Nanobody variants against the RelE toxin of Candidatus Roizmanbacteria

This site asks a binder to do several kinds of chemistry at once. Its helices place greasy side chains, which favor burial, beside lysines and arginines, which need water or a polar partner, and a neighboring strand offers backbone groups for hydrogen bonding. The target is the addiction module toxin RelE from Candidatus Roizmanbacteria, possibly a single domain of it, and the binder is a nanobody.

Target sequence: MRTLVFTEKALKDLQKLDKLAKRRIIKTLHQFRLDDQEALPLTGSWKNWYKLRVGNYRILLTKERNNIWIVGYLRHRKEVYKKK

Starting nanobody: QLQLQESGPGLVKPSETLSLTCTVSGGSINSKGVLDSWIRQPPGKGLEWIGHIFDGRSTDYNPSLKNRVTISVDTSKNQFSLKLSSVTAADTAVYYCARLELSPVFTYSRGQGTLVTVSS

All structures and binding changes here come from a model's predictions for each variant, not from measurement. Residues are numbered sequentially along each chain, without an antibody scheme, and every mutation is in the binder.

In the starting design, the first running best, CDR3 lies along the target's strand, with backbone hydrogen bonds from binder P104 to target F6 and from binder F106 to target L4. The F106 ring rests in a patch formed by target L4, F6, L29, H30 and R33. Binder L100 and Y108 lean on target H30, and binder L102 covers target L11 and L14. CDR2 meets target Q15, K19 and R23, while binder L35 in CDR1 touches target I26 and framework W49 lies against target R23.

L102M is expected to reduce affinity sharply. The CDR3 leucine sits against target L11 and L14, and with methionine the model cannot place the nanobody reliably. Both side chains are hydrophobic, so the compact, branched shape of leucine may be what matters.

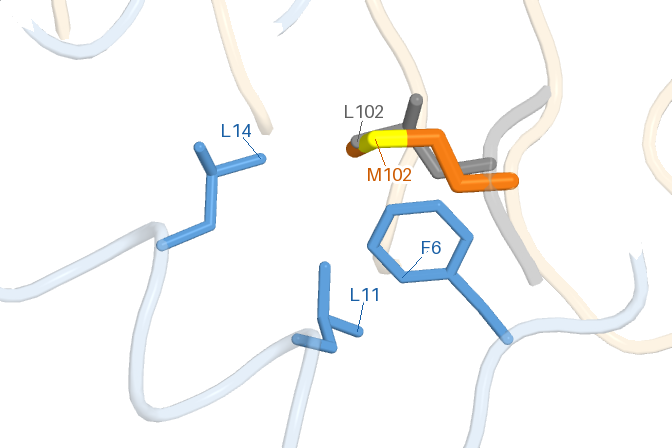
L102M overlaid on the earlier pose near target F6, L11 and L14, with the old side chain gray, the new one orange and target residues blue. The close-ups each come from a single predicted structure, whose polar contacts are dashed; the text follows the consensus of the predictions, so the two can differ.

F54I+D60L+L102K also brings a large expected reduction in affinity, and its binding mode is uncertain. In CDR2 it removes the ring that lies on target Q15 and the carboxylate that pairs with target R23. In CDR3 it puts a charge where leucine meets target L11 and L14. Any of these could be costly, and their effects cannot be separated.

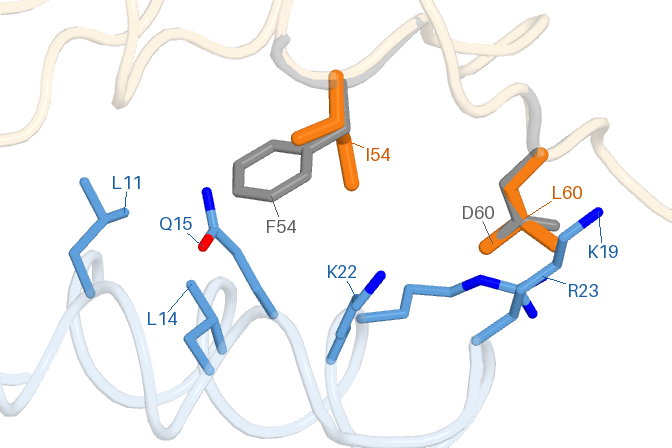
D60L and F54I overlaid on the earlier pose, with target L14, Q15, K19 and R23.

F106L is expected to reduce affinity. Leucine keeps the position hydrophobic, but the complex is no longer predicted with confidence. The smaller side chain probably fills less of the patch around target L4, F6 and L29 than the ring does.

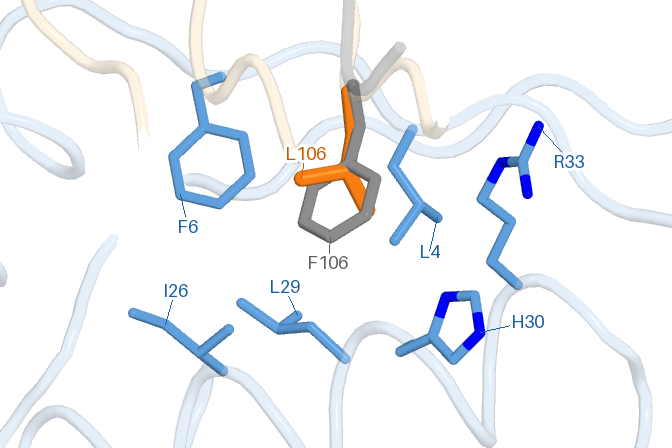
F106L among target L4, F6, L29, H30 and R33.

With T59S, expected affinity is essentially unchanged. This CDR2 residue hydrogen bonds to target K19 through its backbone, and serine does the same, so the threonine methyl appears dispensable. The starting design remains the running best.

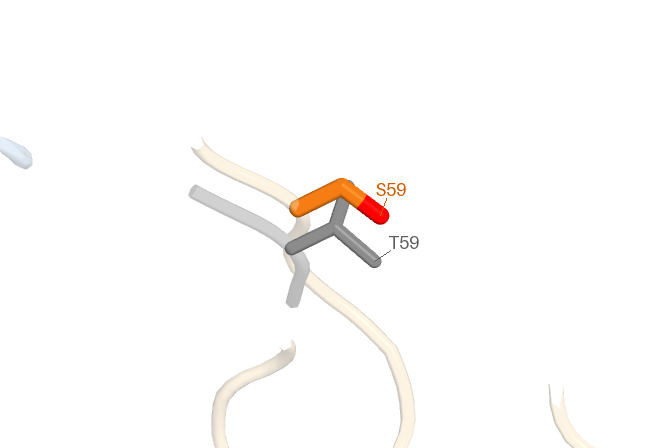
T59S, with no target residue close enough to be drawn.

D60S is expected to reduce affinity greatly. The aspartate lies against target K19 and forms a salt bridge with target R23, whereas the serine variant has no dependable pose. As a lone mutation, it suggests that a small neutral hydroxyl cannot replace a negative charge beside these basic residues.

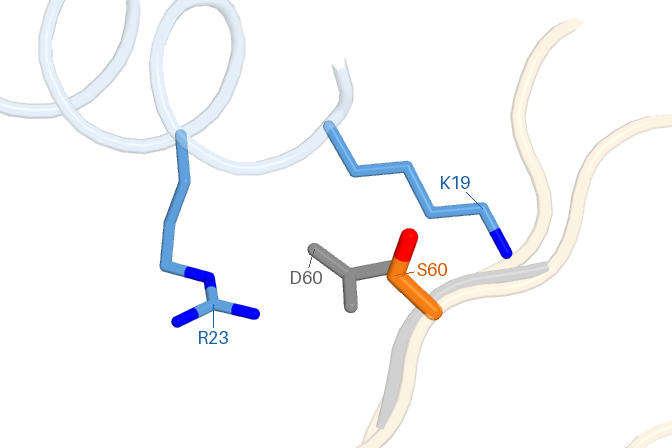
D60S overlaid on the earlier pose beside target K19 and R23.

For F106T+Y108N, the prediction is a steep reduction in affinity. Two CDR3 rings, one in the hydrophobic patch and one on target H30, give way to small polar groups, and no clear arrangement emerges. Lost nonpolar surface is a likely cause, though the share of each mutation is unknown.

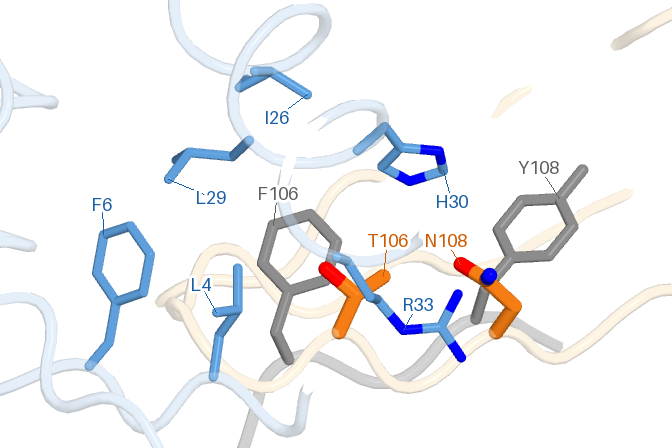
F106T+Y108N overlaid on the earlier pose, with target L4, F6, L29, H30 and R33.

D60E+F106H is expected to reduce affinity by a wide margin. Glutamate keeps the charge that pairs with target R23 but carries it farther out, and histidine offers the patch a smaller, more polar ring. The modelled complex is too uncertain to show which change is poorly tolerated.

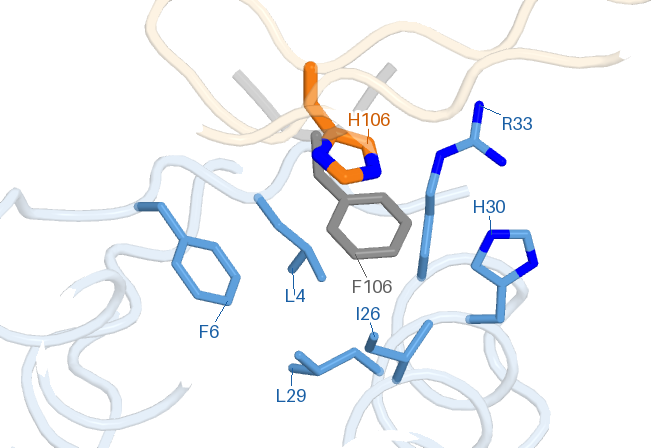
F106H overlaid on the earlier pose among target L4, F6, L29, H30 and R33.

P104F+Y108H leaves expected affinity much reduced and the placement unresolved. Replacing proline frees the backbone that bonds to target F6 and adds bulk beside the strand, while histidine shrinks the ring that meets target H30. Either could unsettle CDR3.

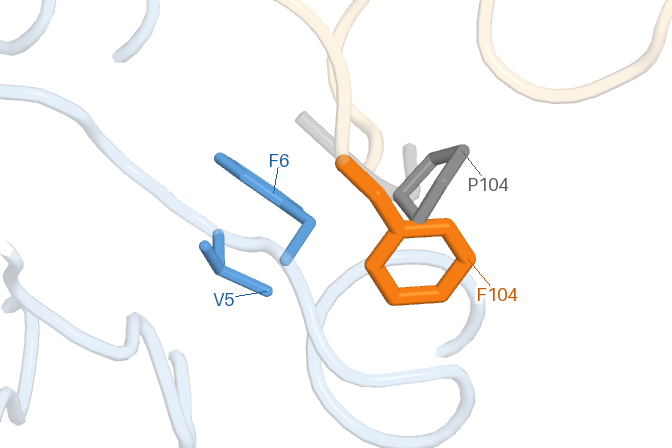
P104F overlaid on the earlier pose next to target V5 and F6.

D55F+F106Q is expected to reduce affinity severely. Phenylalanine cannot make the aspartate's hydrogen bond to target Q15, and glutamine brings an amide to the largely nonpolar patch. Both look like chemical mismatches, although there is no trustworthy pose to confirm either.

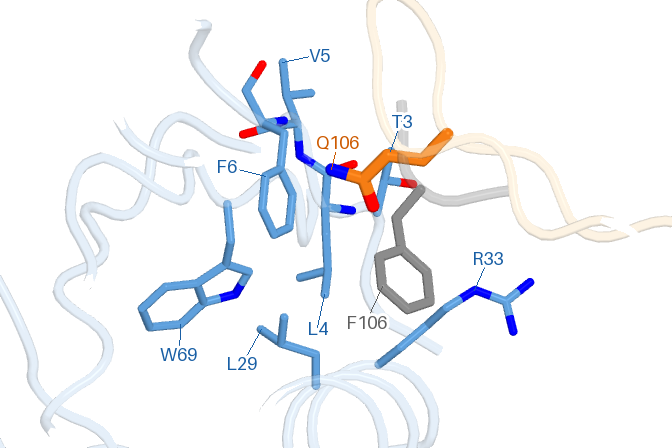
F106Q overlaid on the earlier pose, with target L4, F6, L29 and R33.

G33Y is expected to enhance affinity strongly. The CDR1 glycine only grazes target L11, while tyrosine lies against both L11 and Q15. The ring seems to fill vacant space along the helix, and the gain comes despite loss of the backbone bond between binder P104 and target F6. This variant becomes the running best.

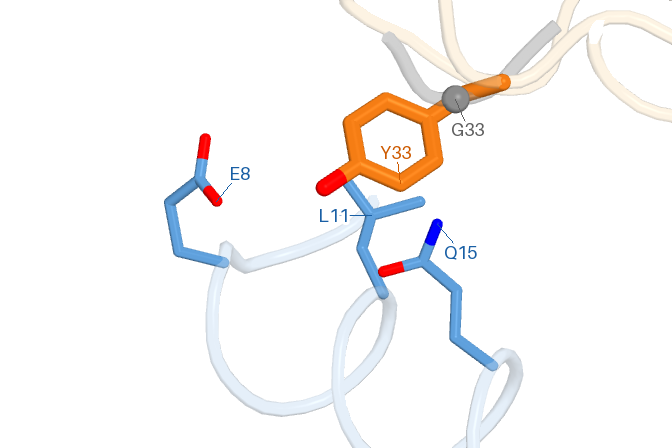
G33Y beside target E8, L11 and Q15.

Adding I29V+F106M gives another large expected enhancement of affinity. Binder position 29 in CDR1 has no consistent contact with the target before or after. Methionine keeps the backbone bond to target L4, touches the same patch residues as phenylalanine, and adds a backbone hydrogen bond to target R33. Binder L100 settles onto target H30, and the bond from binder P104 to target F6 returns. A flexible hydrophobic chain may let CDR3 seat better, but an indirect effect of I29V cannot be excluded. Both mutations join G33Y in the running best.

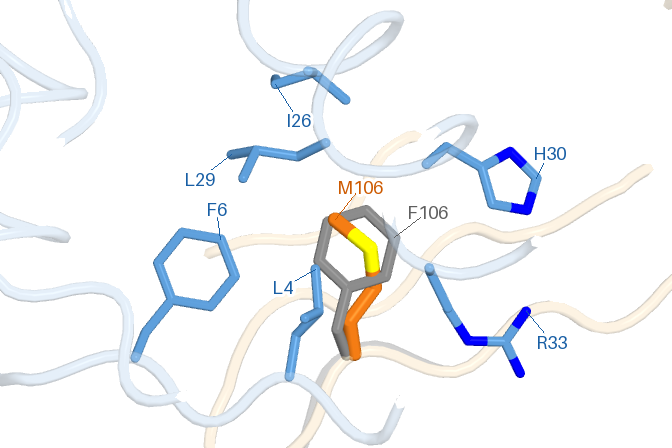
F106M among target L4, F6, L29, H30 and R33.

P104G+M106S is expected to reduce affinity heavily, and the model finds no convincing way to seat the binder. Serine is too short to replace methionine across the patch, and glycine loosens the backbone that pairs with target F6. A floppier loop beside an unfilled patch is a plausible explanation.

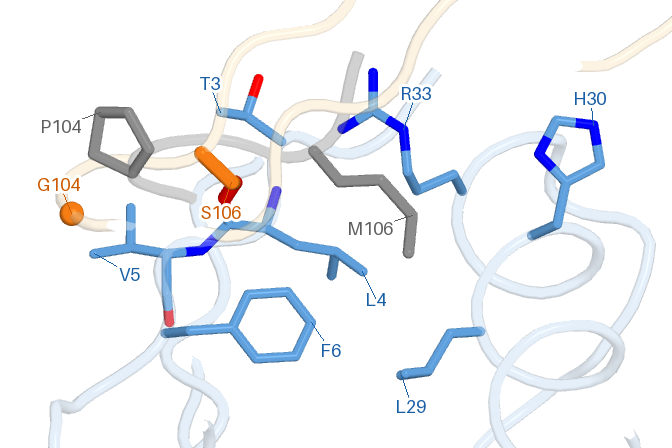
P104G+M106S with target L4, V5, F6, L29, H30 and R33.

L100W+P104G+M106S is expected to enhance affinity over the running best. Where leucine at CDR3 position 100 reaches only target H30, tryptophan spreads over L4, F6, L29, H30 and R33, taking over the patch from position 106. Binder S106 keeps the backbone pairing with target L4, adds a side-chain hydrogen bond to that residue's backbone, and touches target F6. Binder G104 retains the backbone bond to F6. Elsewhere, binder F54 gains contact with target L14 and Q15, and binder L102 with target L11.

Only L100W separates this variant from the preceding one, so tryptophan accounts for the rescue. The patch apparently needs a substantial hydrophobic occupant, which either position can supply. All three mutations are carried into the running best.

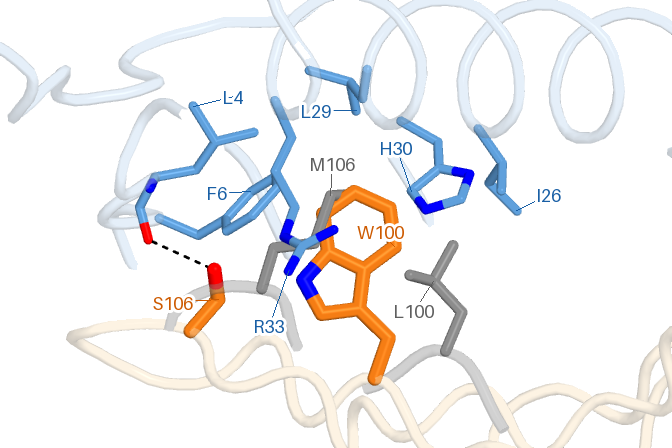
L100W and M106S with target L4, F6, L29, H30 and R33.

W100M is expected to reduce affinity drastically. Without the indole across the patch, the binding mode becomes uncertain. Methionine serves from position 106 in an earlier design, but from position 100 it is probably too slender to cover that surface, with only serine nearby to help.

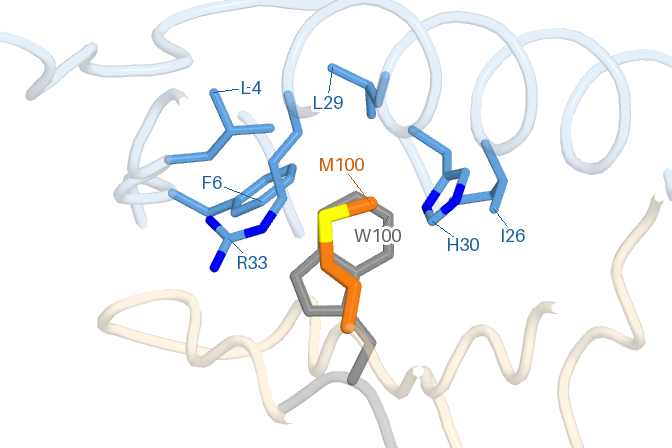
W100M among target L4, F6, L29, H30 and R33.

With L102Y, a major reduction in affinity is expected. Leucine at this stage touches target F6 and L11, whereas tyrosine meets L14 and I26 and the nanobody shifts. Binder L35 picks up target H30, and binder W49 picks up target K27 and L34. However, binder Y33 leaves target L11, and binder F54 leaves target L14 and Q15. The larger ring appears to pry the binder off this helix, and the new contacts do not seem to compensate.

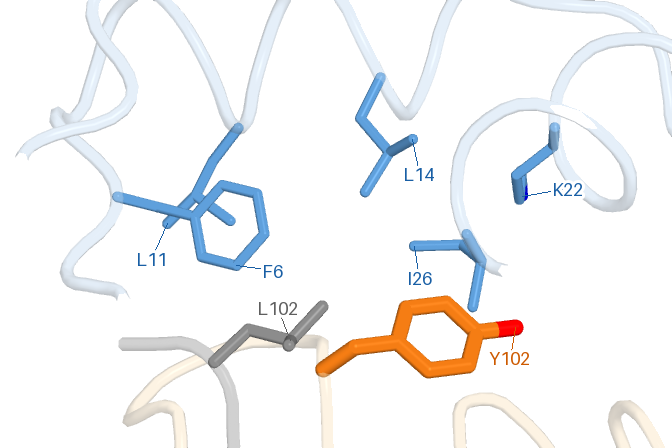
L102Y with target F6, L11, L14, K22 and I26.

G104P, which restores the starting residue, is expected to reduce affinity greatly. Glycine's backbone bond to target F6 is lost, proline only brushes target V5 and F6, and binder W100 also loses contact with F6. Proline makes this same bond in earlier designs, so the penalty seems to depend on context. With W100 and S106 present, the loop may need a conformation that proline cannot adopt.

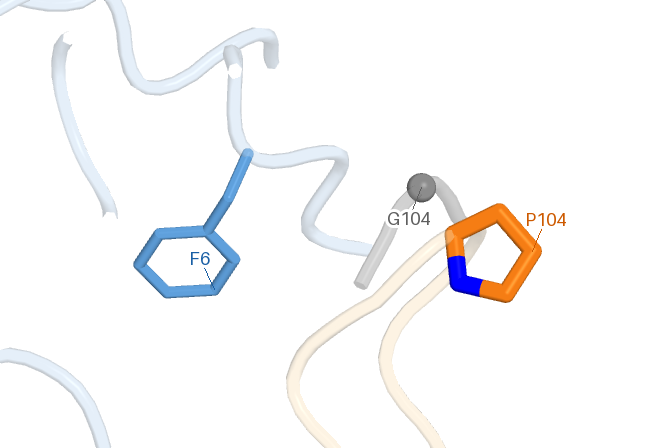
G104P beside target F6.

The best design overall carries I29V+G33Y+L100W+P104G+F106S. Its interface is predicted with confidence, and its expected affinity is far above that of the start.

Final nanobody: QLQLQESGPGLVKPSETLSLTCTVSGGSVNSKYVLDSWIRQPPGKGLEWIGHIFDGRSTDYNPSLKNRVTISVDTSKNQFSLKLSSVTAADTAVYYCARWELSGVSTYSRGQGTLVTVSS

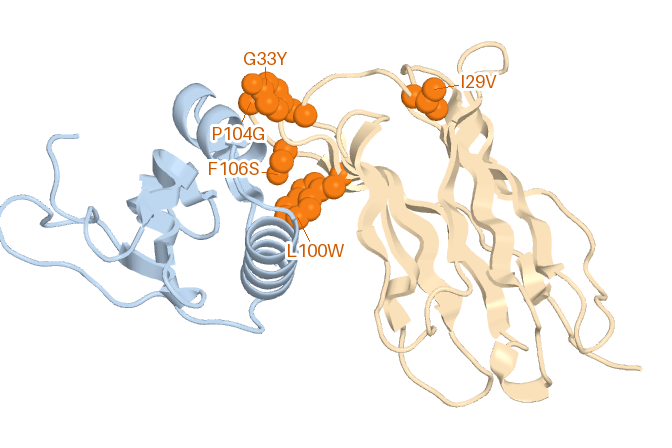
The whole final complex, with the target pale blue, the binder pale orange and side chains that differ from the start as orange spheres.

The predictions favor a binder that covers the patch of target L4, F6, L29, H30 and R33 with a large hydrophobic side chain while CDR3 pairs its backbone with target L4 and F6. The preferred arrangement is tryptophan at binder position 100, with glycine at 104 and a small, hydrogen-bonding serine at 106. When position 100 is leucine, phenylalanine or methionine at 106 fills the patch instead. Along the helices, the predictions favor tyrosine at binder 33 against target L11 and Q15, leucine at binder 102 beside target L11, and aspartate at binder 60 opposite target R23. Binder F54 and D55 add packing and a hydrogen bond at target Q15, though neither is tested alone, and binder 59 accepts threonine or serine.

The predictions disfavor leaving the patch underfilled, removing the charge at binder 60, replacing the leucine at 102 with methionine or tyrosine, and putting proline at 104 once tryptophan occupies the patch.